Redesigning an antibody Fv against a Meloidogyne CID domain-containing protein

An arginine projects from a short, polar loop of the target, a CID domain-containing protein from Meloidogyne. That loop and the flanking helices, where acidic side chains border a hydrophobic patch, formed the binding site. All structures here were models, and every gain, loss or tie was a computed estimate rather than a measurement.

Target: MVSASEAAEEYRAVLSDLSRNDKTQINLLTILAEDYASYSSEIVGVIEETLYKCSVPLKIVMLYVIDSIVKNVQITGGYRELFAKKIVDMIVHVFKEVDIS

Starting Fv: VH: EVQLQESGPSLVKPSQTLSLTCSVTGDSIARALLSWIRKFPGNKLEYMGYILTTGSTFYHPSLKSRISITRDTSKNQHYLQLSSVTTEDTATYYCANYFLTYWGEGTLVTVSA VL: DIVLTQSPATLSVTPGDSVSLSCRASQSIDDYLHWYQQKSHESPRLLIKYASELESGIPSRFSGSGSGTDFTLSINSVETEDFGMYFCQQRYDEPFTFGGGTKLEIK

H: and L: mark the binder's heavy and light chains, each numbered sequentially; unprefixed residues are the target's. The starting Fv, heavy chain on the helices and light chain on the loop, was the first lead.

1. H:T53R/H:F99H/L:Y50T replaced a threonine hydrogen-bonded to E10 and Y36, a phenylalanine lying against D17 and Q25, and a tyrosine that rested on R20 and hydrogen-bonded to D22. Predicted affinity decreased relative to the current lead. The new side chains still touched E10, D17 and R20, respectively, but the hydrogen bonds were gone, and H:R53 formed no salt bridge in exchange. Those losses probably contributed.

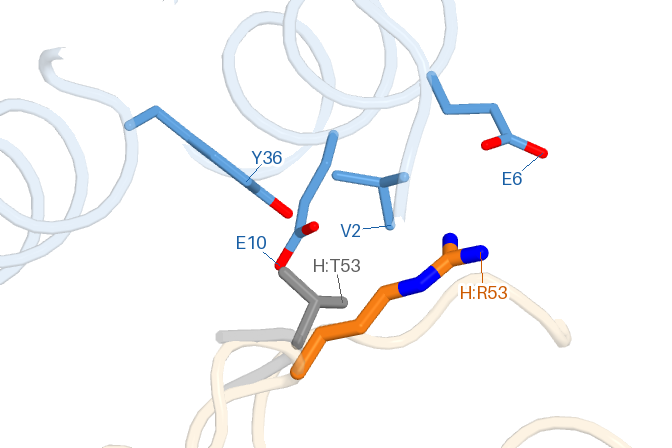
H:T53R near E10 and Y36, with the old side chain gray, the new one orange and target residues blue. These views use one predicted model apiece and draw its polar contacts as dashes; a bond that most other predictions lack is treated as absent in the text.

2. L:Y50L/L:E53K changed the same tyrosine and a glutamate that grazed R20. This variant was predicted to be a much weaker binder than the lead. It could not be placed reliably, but leucine cannot hydrogen-bond to D22, and lysine may have repelled R20.

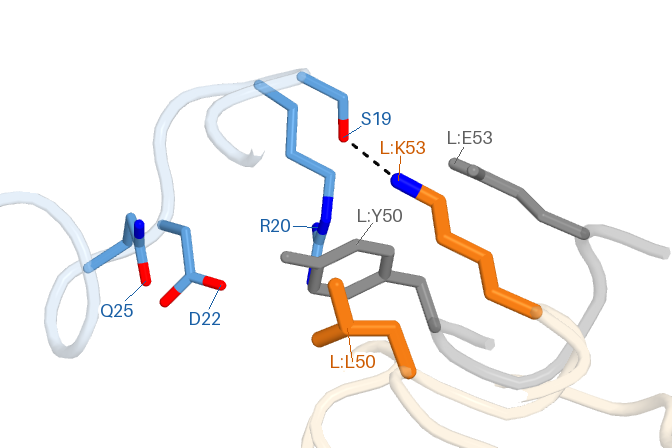
L:Y50L/L:E53K beside R20 and D22.

3. H:L52A/L:D31N/L:Y50F/L:R91Y altered a leucine on L28 and L32, the aspartate salt-bridged to R20, the tyrosine again, and an arginine whose hydrogen bond to T24 involved backbone. In the calculations, this greatly weakened binding. No dependable complex emerged; the lost charge, hydroxyl and hydrophobic surface were all plausible causes.

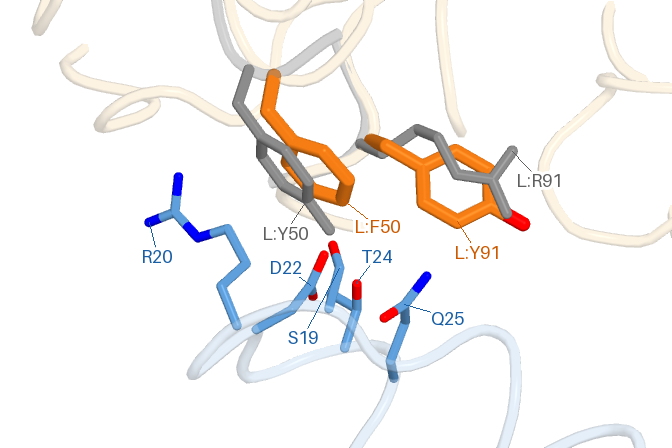
L:Y50F/L:R91Y overlaid on the earlier pose, near R20, D22 and T24.

4. H:T54M/H:F99N/L:R91S replaced a threonine that hydrogen-bonded to D35 and touched Y36, the phenylalanine at D17 and Q25, and the arginine at T24. The design was predicted to outbind the lead and replaced it. H:M54 lay against D35 and Y36 without the hydrogen bond, H:N99 hydrogen-bonded to Q25 and the D17 backbone, and L:S91 preserved the link to T24. Elsewhere, H:R71 paired with E10, H:T53 reached V2 and H:L52 left L28. An amide plausibly suited the polar pair D17 and Q25, though no substitution was tested alone.

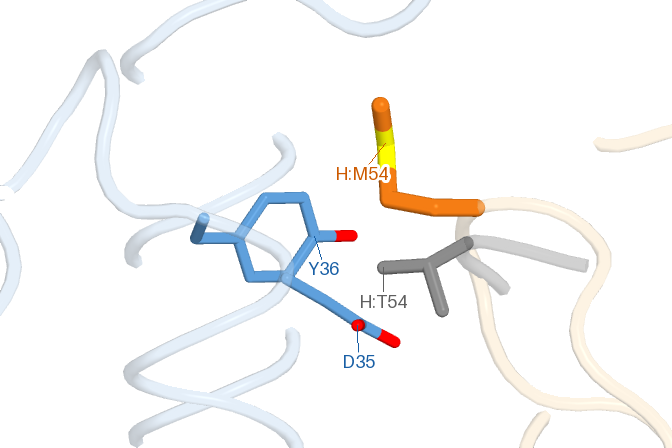
H:T54M beside D35 and Y36.

5. L:D31T/L:Y50T/L:D93N removed the aspartates paired with R20 and K23, along with the tyrosine at R20 and D22. The combination was computed to be highly unfavorable for binding. Its pose was uncertain, but stripping the partners from both basic residues of this region was a likely cause.

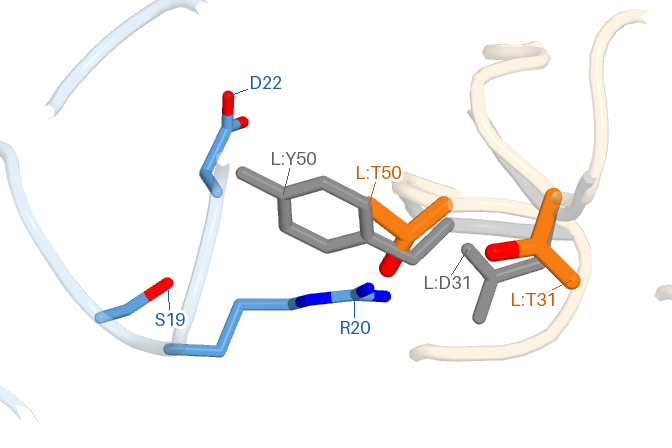
L:D31T/L:Y50T overlaid on the earlier pose, near S19, R20 and D22.

6. H:N99Y/L:D31W put aromatic rings in place of the asparagine bonded to D17 and Q25 and the aspartate paired with R20. Predicted affinity fell sharply against the lead. There was no trustworthy pose to inspect, though tryptophan could not have kept the salt bridge.

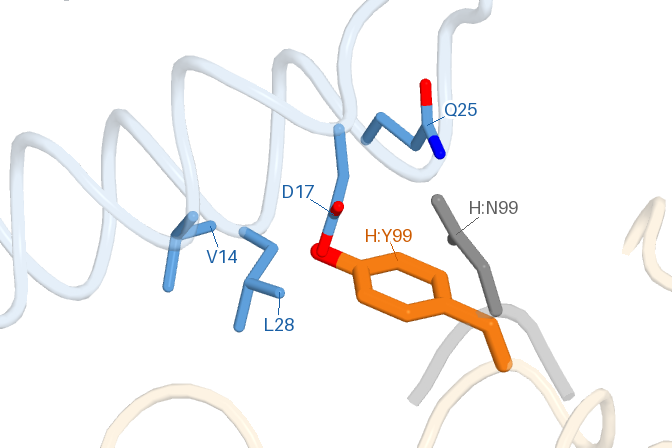
H:N99Y near D17 and Q25.

7. H:S28V/H:L33F/L:Y32W/L:Y92V changed a serine with no stable contact, a leucine now on L28, a tyrosine against D22 and K23, and another hydrogen-bonded through backbone to K23 and T24. The variant was modelled as a far weaker binder. Its placement was unresolved, so crowding by the new rings remained only a guess.

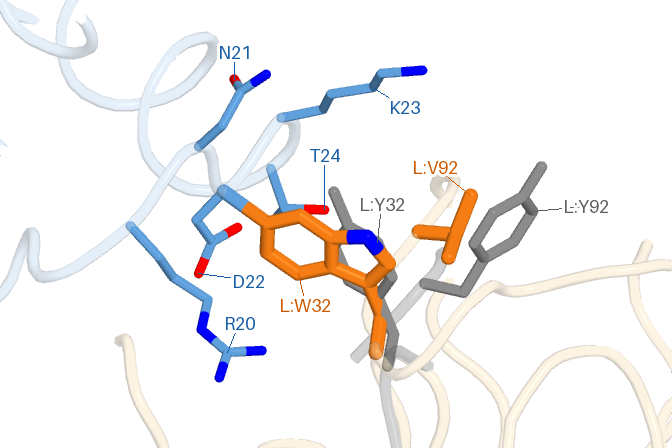
L:Y32W/L:Y92V beside D22, K23 and T24.

8. H:L33N/L:F96H made polar residues of the leucine on L28 and a phenylalanine on T24. This was predicted to weaken binding severely. H:N33 only brushed V14, L28 and L32, and L:H96 scarcely reached T24. H:L52 regained L28, but L:Y92 lost its bond to T24. Both sites seemed to prefer close nonpolar packing.

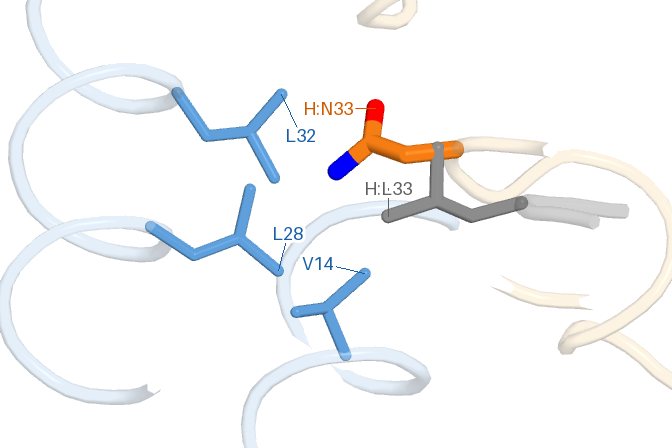
H:L33N facing V14, L28 and L32.

9. H:I29L/H:L33G changed an isoleucine that no longer held a stable contact and removed the leucine side chain from L28. The design was predicted to underperform the lead by a wide margin. No reliable pose was found; glycine probably left the hydrophobic patch poorly covered.

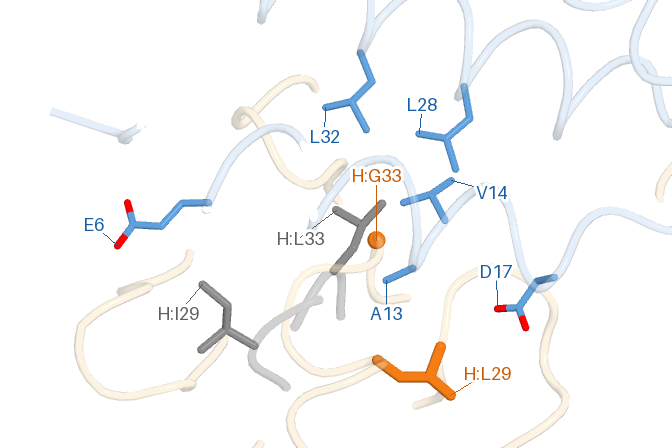
H:I29L/H:L33G near A13, V14, L28 and L32.

10. H:T53P/H:Y98D/L:Y32F replaced the threonine bonded to E10 and Y36, a tyrosine on L28, and the tyrosine that touched D22 and bonded to the K23 backbone. The set was strongly unfavorable for predicted binding. The complex was ill defined, but proline lacks threonine's hydroxyl, and aspartate would have been a poor neighbor for L28.

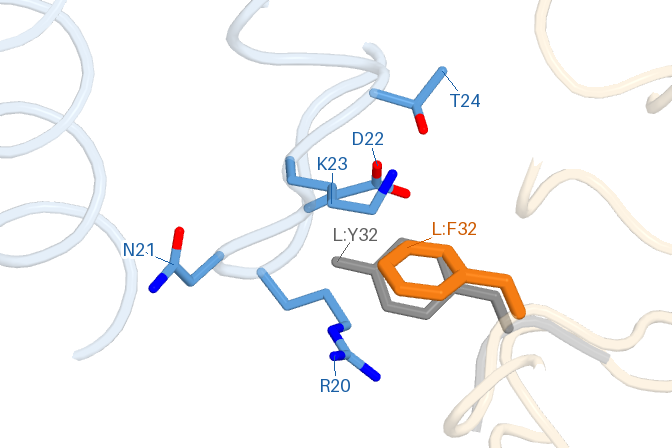
L:Y32F overlaid on the earlier pose, near D22 and K23.

11. H:I29L/H:M54L/H:Y98G/L:D31Q altered the loosely engaged isoleucine, the methionine on D35 and Y36, the tyrosine on L28 and the partner of R20. Computed affinity dropped steeply. With no credible pose, the missing ring and charge were suspects that could not be separated from the milder changes.

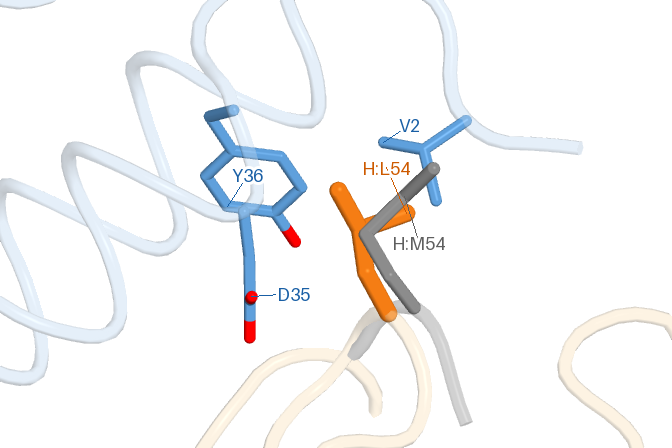
H:M54L near V2, D35 and Y36.

12. H:N97L/L:Y50R changed an asparagine at the fringe of D17 and the tyrosine at R20 and D22. The variant was expected to bind much more weakly than the lead. It settled into no convincing pose; although arginine might pair with D22, it would also have brought positive charge close to R20.

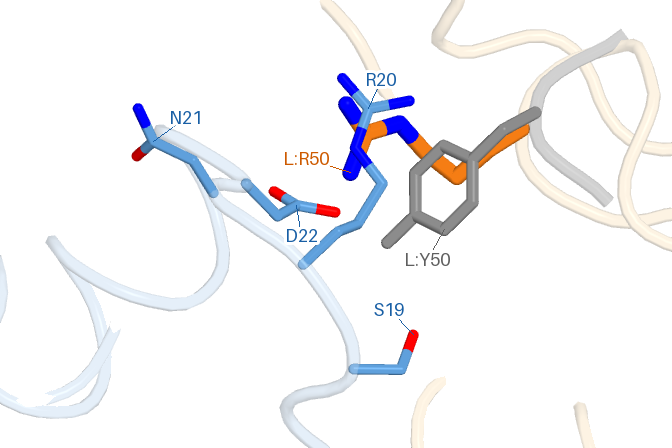
L:Y50R overlaid on the earlier pose, near R20 and D22.

13. H:A30G/L:Y50D/L:E53F replaced an alanine without a stable contact, that same tyrosine and the glutamate grazing R20. The calculations indicated greatly weakened binding. The Fv shifted, with L:D50 salt-bridging R20 and hydrogen-bonding to T24 and the K23 backbone, but sitting close to the like-charged D22. L:F53 rested on R20, and H:G30 skimmed E10 and V14. Despite new heavy-chain contacts at I31 and D35, H:R71 lost E10 and H:N99 lost the D17 backbone. Repulsion and displacement may have outweighed the new bonds.

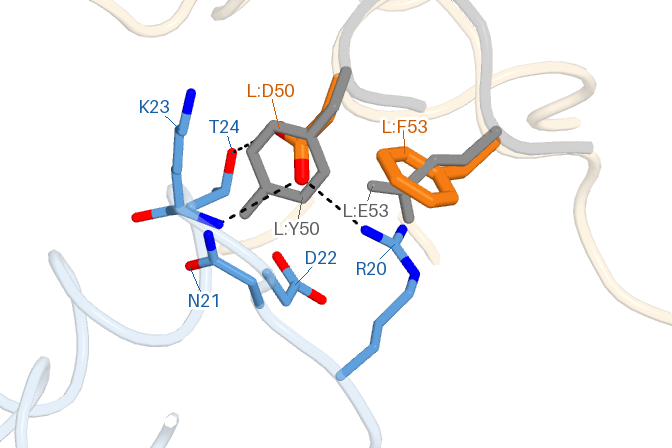
L:Y50D/L:E53F near R20, D22, K23 and T24, with the old binder overlaid on the new pose.

14. H:T101S/L:Y32I changed a threonine with no lasting target contact and the tyrosine against D22 and K23. The design was predicted to outbind the lead by a wide margin and became the current lead. H:S101 stayed off the target, while L:I32 kept D22 but gave up K23. H:L33 moved from L28 to E10 and L32, H:L52 regained L28, and H:T53 lost V2 and its bond to Y36. The contacts did not readily explain so large a gain, though the smaller side chains may have let the Fv seat better.

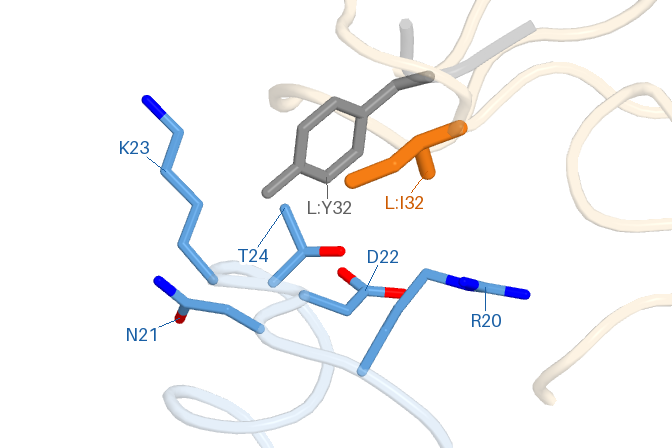
L:Y32I beside D22 and K23.

15. H:I29P/H:A30T/H:L52T/L:D30E changed an isoleucine skimming E9, E10 and A13, an alanine with no stable contact, the leucine on L28, I31 and L32, and an unengaged aspartate. This was favorable for predicted binding, and the design took the lead. H:P29 sat against E9 and A13, and H:T52 kept L32 while hydrogen-bonding to D35. H:T30 only brushed the first helix and L:E30 grazed N21, while H:Y98 lost a bond to Q25 and packed against D17. Threonine plausibly suited the boundary between L32 and D35, but the credit could not be divided.

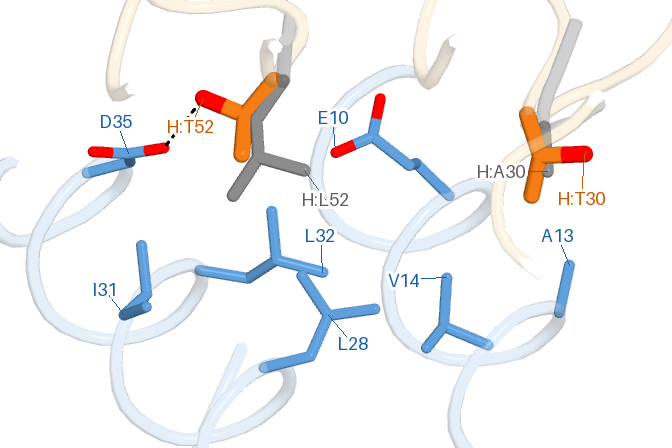
H:A30T/H:L52T near E10, A13, V14, L32 and D35.

16. H:N99Y/L:E30Q replaced the asparagine hydrogen-bonded to D17 and the glutamate grazing N21. Predicted affinity was essentially maintained, and the lead stood. H:Y99 both bonded to and lay against D17, and L:Q30 remained peripheral. H:Y98 lost V14 and its own bond to D17, and H:L33 lost L32, so gains and losses perhaps cancelled. This tolerance pointed to L:D31W as the likelier problem in design 6, although the background had changed.

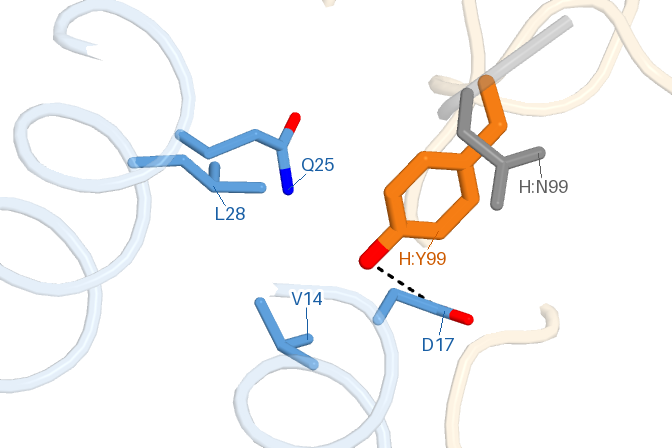
H:N99Y near V14, D17, Q25 and L28.

17. H:T30Y/H:Y50T/H:N99T altered the threonine brushing E10, A13 and V14, the heavy-chain tyrosine on L28, and the asparagine bonded to D17. The variant was predicted to be a weaker binder than the lead. H:Y30 lay along A13 and V14 and bonded to D17, but H:T50 had no stable contact and H:T99 hardly reached D17. H:F58 picked up L28 and I31, and H:Y98 traded packing on D17 for a bond to Q25. The gains apparently did not repay what the shorter side chains gave up.

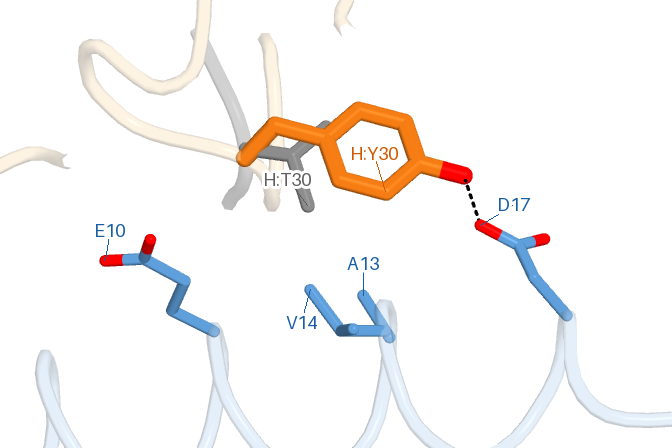
H:T30Y beside E10, A13, V14 and D17.

Design 15 was the best overall, with a confidently modelled interface and far stronger predicted binding than the start. It carried H:I29P/H:A30T/H:L52T/H:T54M/H:F99N/H:T101S and L:D30E/L:Y32I/L:R91S, accumulated from designs 4, 14 and 15.

Final Fv: VH: EVQLQESGPSLVKPSQTLSLTCSVTGDSPTRALLSWIRKFPGNKLEYMGYITTMGSTFYHPSLKSRISITRDTSKNQHYLQLSSVTTEDTATYYCANYNLSYWGEGTLVTVSA VL: DIVLTQSPATLSVTPGDSVSLSCRASQSIEDILHWYQQKSHESPRLLIKYASELESGIPSRFSGSGSGTDFTLSINSVETEDFGMYFCQQSYDEPFTFGGGTKLEIK

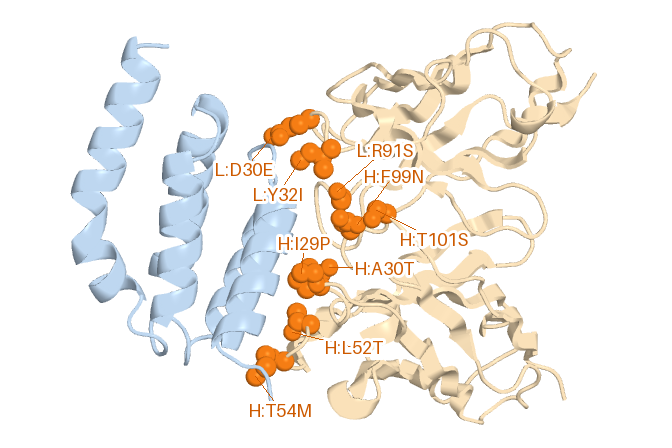
The final complex, with the target pale blue, the binder pale orange and side chains that differ from the start as orange spheres.

Since substitutions always came in groups, preferences at single positions remained inferences. At the loop, the predictions favored acidic partners for R20 at L:D31 and L:E53, and a tyrosine at L:Y50 to rest on R20 and hydrogen-bond to D22. Every design that replaced L:D31 or L:Y50 fared worse. The favored design also had a compact L:I32 on D22, with L:F96 and a backbone hydrogen bond from L:S91 at T24.

On the helices, the predictions favored hydrophobic or aromatic cover for V14, L28 and L32 from H:L33, H:Y50 and H:Y98, with H:P29 and H:M54 packing at either edge. The acidic border suited neutral hydrogen-bond donors: H:T53 for E10, H:T52 and H:S56 for D35, and H:Y98 with asparagine or tyrosine at H:99 for D17. They argued against positive charge beside R20, negative charge beside D22, and small or polar replacements for the side chains covering the hydrophobic patch.